Client: A cysteine on one of the target's helices lies at the site this nanobody faces. The target is a helix-hairpin-helix domain-containing protein from Streptomyces, possibly just one domain of it.

Target: MPTPTAEELLASVSGLSPNQAQQIADHIDQCRDLLTAGTGMDTVQQHLKDQGVPIIRAILITTRLIGDHPSKLRAAREIVECSPARTPDTAPSRPKHPAP

Starting nanobody: QVQLQESGGGLVQPGGSLRLSCAASGFTFSDYAMYWVRQAPEKGLEWVSTILSDGSITYYKDSVKGRFTVSRDNAKNTLYLQMNSLKPEDAAQYYCAARNVDPDNPASYRGQGTQVTVSS

How do they meet?

Consultant: None of these binders has been made or tested, so every structure and binding effect is a prediction. Numbering is sequential along each chain, without an antibody scheme. That cysteine, target Cys82, touches binder Ala33 in CDR1 and Arg99 in CDR3. In CDR2, Leu52 rests on target Ala75, Glu78 and Ile79, and Ser53 hydrogen-bonds to Glu78. Framework Trp47 covers target Asp42 and Pro84.

Client: Tell me if P106F with S108E compromises binding.

Consultant: It doesn't; it is predicted to strengthen it, so this becomes the baseline, the design that edits build on. Neither CDR3 position holds a steady target contact before or after. Elsewhere, binder Asp31 gains a backbone hydrogen bond to target Arg74, and binder Tyr59 bonds to the backbone of target Ile79, while some other contacts lapse. The benefit may be indirect, and neither edit can claim it alone.

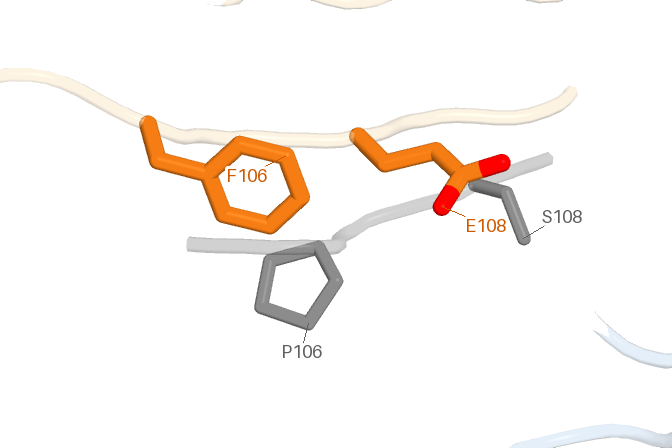
P106F and S108E, with old side chains gray and new ones orange; target residues, blue in close-ups, are too distant to appear here. These views use one predicted model apiece and draw its polar contacts as dashes; some don't hold up in repeat predictions, and the text doesn't count them.

Client: Quick sanity check on Y59R: gain, loss, or wash?

Consultant: A large predicted loss. In CDR2, Tyr59 lies against target Met41 and Asp42 and bonds to the Ile79 backbone. With arginine, the binder has no reliable placement. Asp42 might look like a salt-bridge partner, but the nonpolar methionine and isoleucine probably make poor neighbours for a charge.

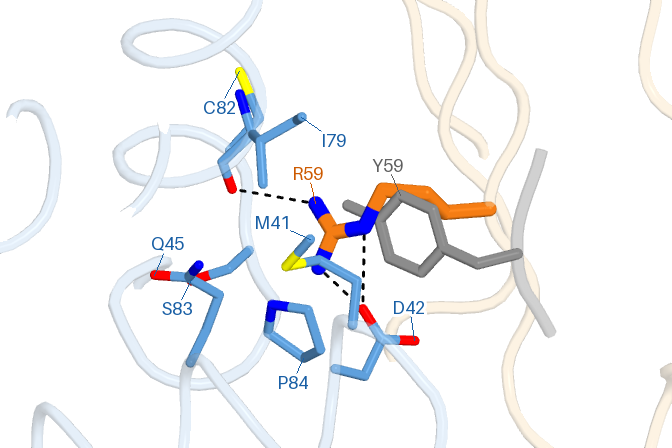
Y59R beside target Met41, Asp42, Ile79 and Cys82.

Client: Explain how R99T with N100E changes binding to the target.

Consultant: It severely erodes predicted binding. In CDR3, Arg99 touches target Cys82 and bonds to the Glu81 backbone, while binder Asn100 bonds to target Arg74. The variant's position is too uncertain to assign contacts. Threonine probably lacks the reach of arginine, though either edit could be responsible.

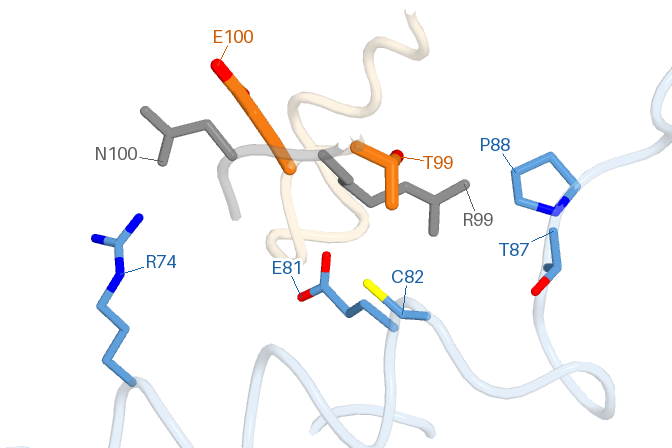
R99T and N100E laid onto the earlier design's pose, near target Arg74, Glu81 and Cys82.

Client: What is the expected binding outcome of D31Q with V101D?

Consultant: Probably greatly diminished binding. Binder Asp31 reaches target Arg74 through its backbone, which glutamine could also do. Binder Val101 nestles against target Arg77, Glu78 and Glu81. No convincing complex emerges after the edits. Repulsion between the new aspartate and those glutamates is plausible, but this step doesn't isolate it.

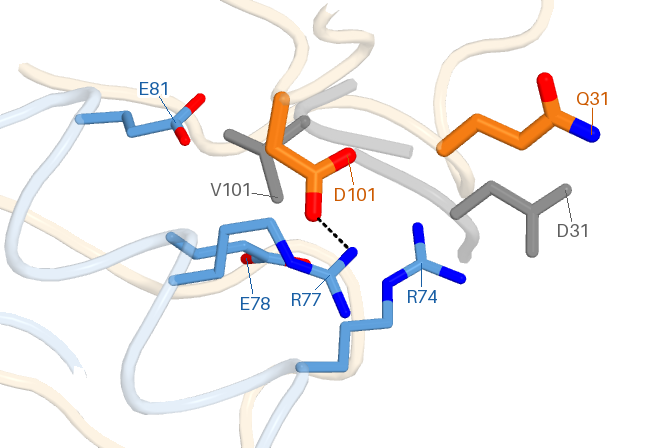
D31Q and V101D with target Arg74, Arg77, Glu78 and Glu81.

Client: True or false: T50W with P103Q would cost the binder some of its binding to the target.

Consultant: True, and the predicted cost is large. In CDR2, Thr50 only grazes target Cys82, whereas tryptophan presses on Cys82 and Ser83. In CDR3, glutamine gives up proline's contact with target Arg77. The binder shifts, and its Asn100 loses the bond to target Arg74, although its Asp102 gains a salt bridge there. The bulky ring may displace the binder, or losing proline may loosen the loop.

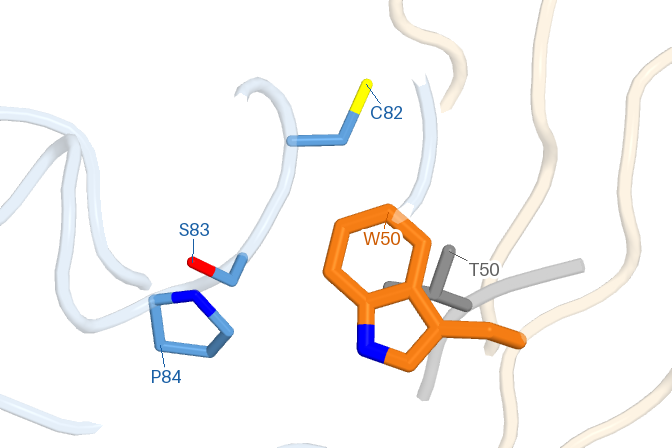
T50W beside target Cys82, Ser83 and Pro84.

Client: Tell me if L52N with D54R compromises binding.

Consultant: Yes, predicted binding is badly compromised. In the baseline, binder Leu52 covers target Ala75, Glu78 and Ile79, and binder Asp54 bonds to target His69. The variant cannot be placed with confidence. Putting a polar amide on a largely nonpolar patch could hurt, as could reversing the charge at binder position 54.

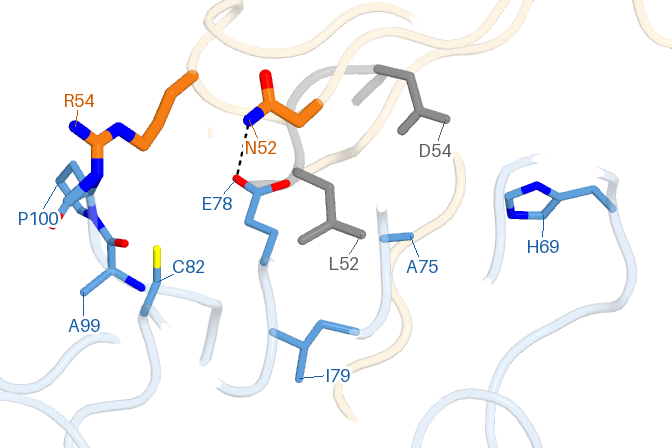
L52N and D54R with target His69, Ala75, Glu78 and Ile79.

Client: Quick sanity check on Y35P with R99K: gain, loss, or wash?

Consultant: A predicted gain, and both edits join the baseline. Binder Lys99 keeps arginine's bond to the target Glu81 backbone and its contact with Cys82, and adds packing against Glu81. Position 35 in CDR1 has no stable contact as either residue here. Lysine's slimmer tip may fit better, but proline could also help by shaping the binder.

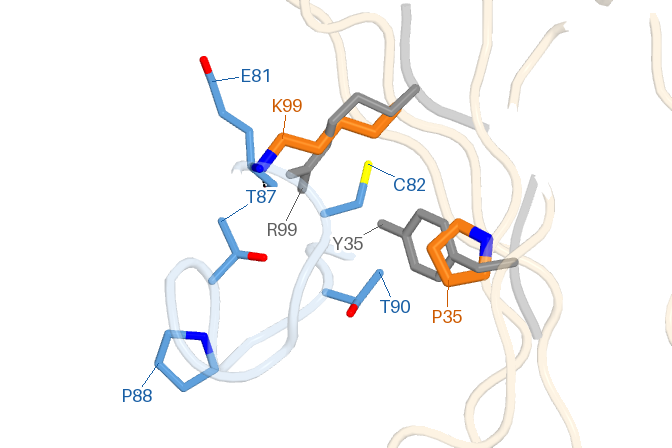
Y35P and R99K near target Glu81, Cys82, Thr87 and Thr90.

Client: Explain briefly how S56T with K99L changes binding.

Consultant: It erodes modelled binding. In CDR2, Thr56 keeps serine's hydrogen bond to target His69 but loses the packing. Binder Leu99 still touches target Glu81 and Cys82, yet its side chain cannot donate lysine's hydrogen bond. The binder also shifts, and either edit may contribute.

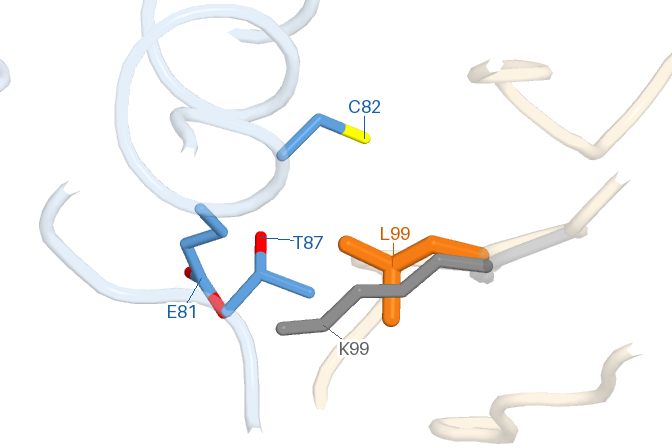
K99L beside target Glu81, Cys82 and Thr87.

Client: What is the expected binding outcome of D31N with P35Y?

Consultant: Probably diminished binding. Binder Asn31 preserves the backbone bond to target Arg74, and the restored binder Tyr35 only brushes target Thr87 and Thr90. The contacts don't explain the decline. It fits a benefit from proline, but the lost charge at binder position 31 could matter too.

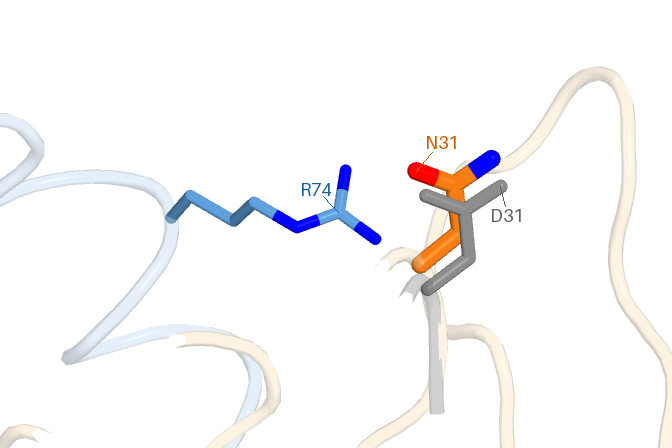
D31N beside target Arg74.

Client: True or false: K99L alone would cost the binder some binding.

Consultant: True, predicted binding falls. Leucine retains the packing against target Glu81 and Cys82, while the bond to the Glu81 backbone disappears. With the edit isolated, the likely lesson is that lysine's charged, hydrogen-bonding tip supplies something that nonpolar contact cannot replace.

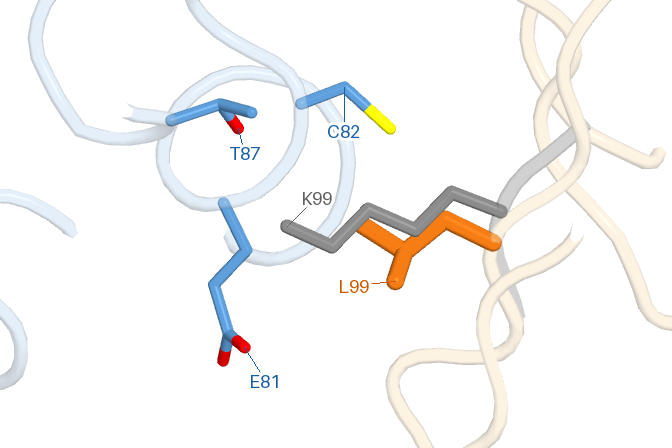
K99L with target Glu81, Cys82 and Thr87.

Client: Tell me if I57V with K99V compromises binding.

Consultant: Yes, binding is expected to weaken. In CDR2, Ile57 sits against target Ile66 and Ile79, whereas valine scarcely reaches Ile79. Binder Val99 keeps target Cys82 but loses both the packing and the bond at Glu81, and the binder moves. Both side chains may be too short, though their effects can't be separated.

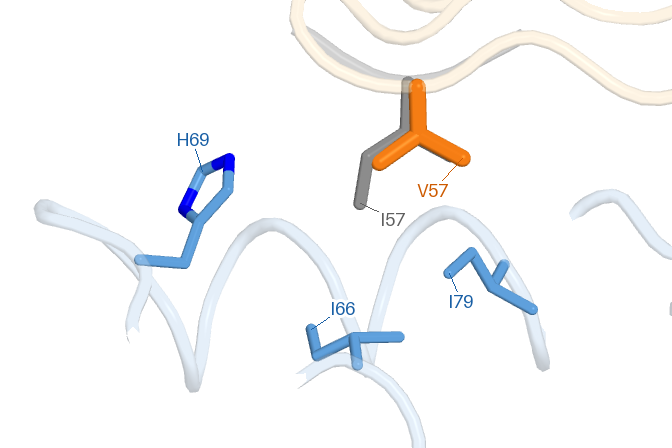
I57V near target Ile66, His69 and Ile79.

Client: Quick check on S56I with Y109R: gain, loss, or wash?

Consultant: A computed loss. Binder Ile56 touches target His69 and Pro70 but forfeits serine's hydrogen bond to His69. Position 109 in CDR3 has no lasting contact either way. Binder Tyr59 and Lys99 also lose their bonds to the target backbone, so the cost may extend beyond the edited positions.

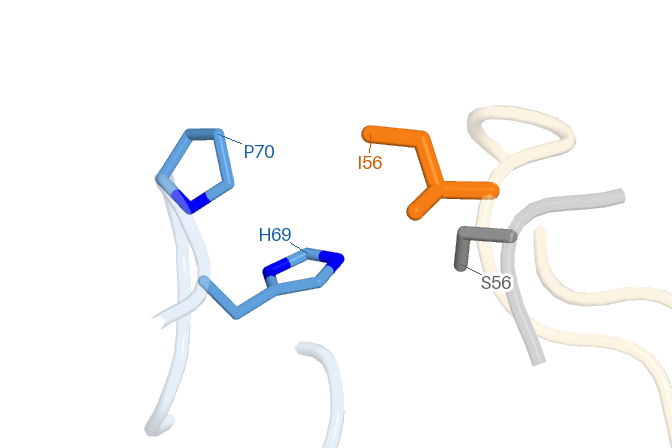
S56I beside target His69 and Pro70.

Client: Explain how Y59L changes binding.

Consultant: It boosts predicted binding and enters the baseline. Binder Leu59 rests on target Met41 and Ile79, as tyrosine does, without the bond to the Ile79 backbone. That bond appears dispensable. With leucine ahead of tyrosine and arginine far behind, this patch seems to prefer a compact, hydrophobic partner.

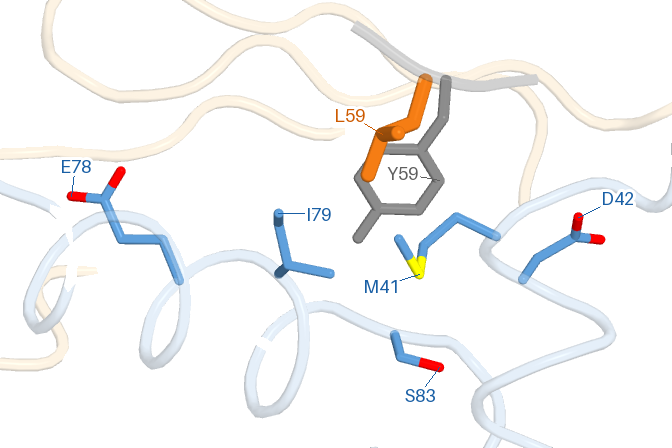
Y59L with target Met41, Asp42 and Ile79.

Client: What is the expected binding outcome of V101Y?

Consultant: Probably much weaker binding. Binder Tyr101 keeps target Arg77 and Glu81, reaches Cys82 and bonds to the Glu81 backbone, but gives up valine's contact with Glu78. Meanwhile, binder Lys99 stops packing against target Glu81, and binder Asn100 loses its bond to target Arg74. The ring seems to make its contacts at its neighbours' expense.

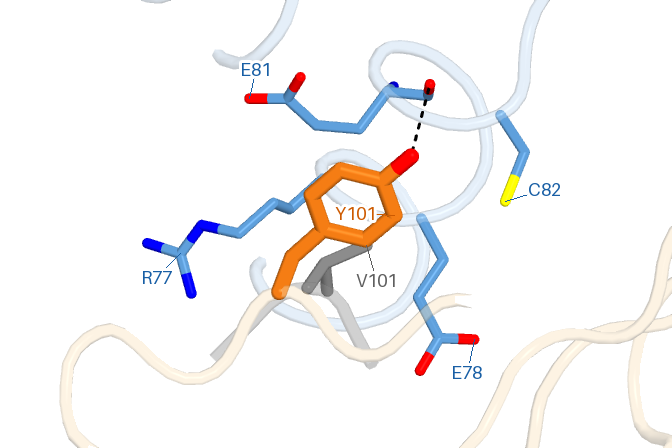
V101Y among target Arg77, Glu78, Glu81 and Cys82.

Client: True or false: K99Y with N100Q would cost the binder some binding.

Consultant: True, predicted binding drops sharply. Binder Tyr99 lies against target Thr87, abandoning lysine's hold on Glu81 and Cys82. Binder Gln100 loses asparagine's bond to target Arg74 and finds no steady replacement. Together, the edits probably loosen CDR3 from the helix.

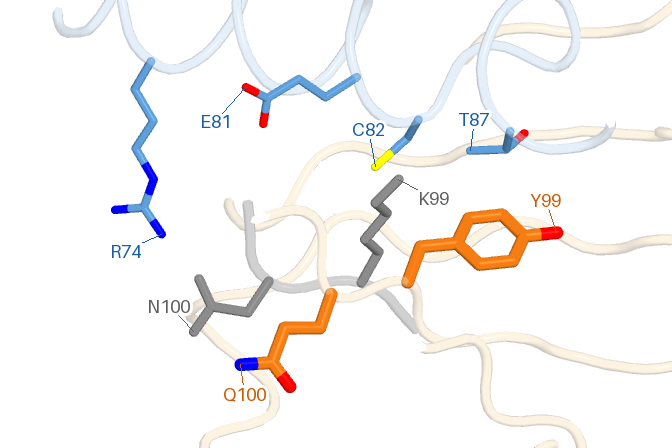
K99Y and N100Q near target Arg74, Glu81, Cys82 and Thr87.

Client: Tell me if V101I with E108D compromises binding.

Consultant: Yes, modelled binding is weaker. Binder Ile101 keeps valine's packing and adds a backbone bond to target Arg77. Binder position 108 merely trades a faint touch on target Pro92 for one on Lys96. However, binder Lys99 loses its hold on target Glu81, and binder Asn100 its bond to target Arg74. The resemblance to V101Y suggests crowding, although E108D may share the blame.

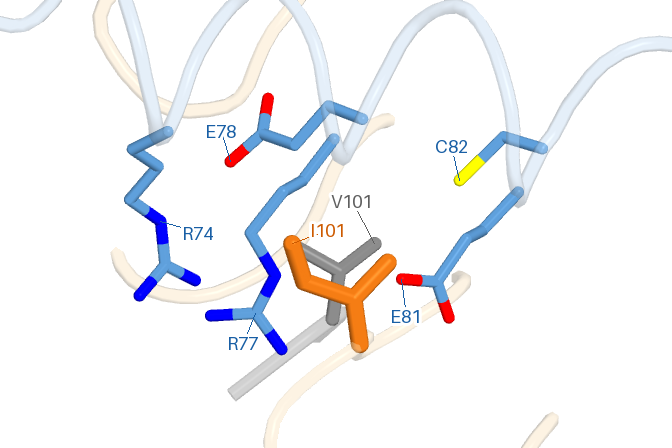
V101I with target Arg74, Arg77, Glu78 and Glu81.

Client: Which design comes out best overall?

Consultant: The one carrying Y35P, Y59L, R99K, P106F and S108E. It is predicted to bind far better than the starting nanobody, with a confidently modelled interface.

Final nanobody: QVQLQESGGGLVQPGGSLRLSCAASGFTFSDYAMPWVRQAPEKGLEWVSTILSDGSITLYKDSVKGRFTVSRDNAKNTLYLQMNSLKPEDAAQYYCAAKNVDPDNFAEYRGQGTQVTVSS

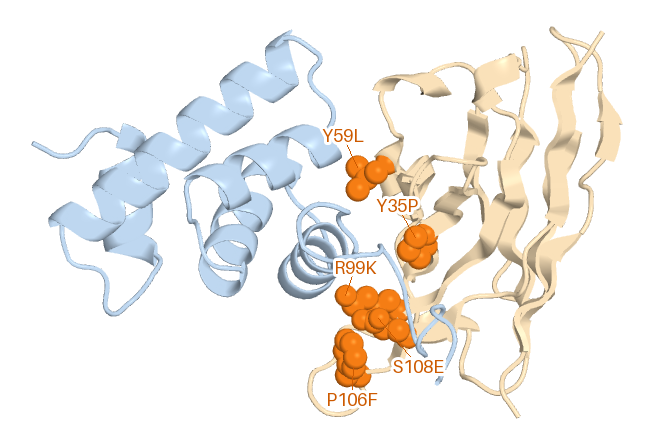
The whole final complex, with the target pale blue, the binder pale orange and side chains that differ from the start as orange spheres.

Client: So what does this target want from a binder?

Consultant: The predictions favor a close fit along the target's helical stretch from Arg74 to Cys82. In CDR3, that means a long, slim hydrogen-bond donor, Lys99, at target Glu81 and Cys82, with binder Asn100 bonding to target Arg74 and a small, nonpolar Val101 next along the loop.

In CDR2, they favor hydrophobic Leu52, Ile57 and Leu59 over the target patch of Met41, Ile66, Ala75 and Ile79. The binder's small, polar Ser53 and Ser56 bond to target Glu78 and His69, and framework Trp47 covers target Asp42 and Pro84, though no edit probes Ser53 or Trp47. Binder Pro35, which touches target Cys82 in the final model, is favored only as part of a pair of edits, as are binder Phe106 and Glu108.

The clearest things to avoid in the binder are arginine at 59, leucine in place of the donor at 99, and a large ring at 101. Paired edits also caution against bulk at 50, polarity at 52, shortening 57, replacing Asn100 and putting an acid at 101. Above all, the predictions favor preserving the contacts along the helix over adding new ones that disturb them.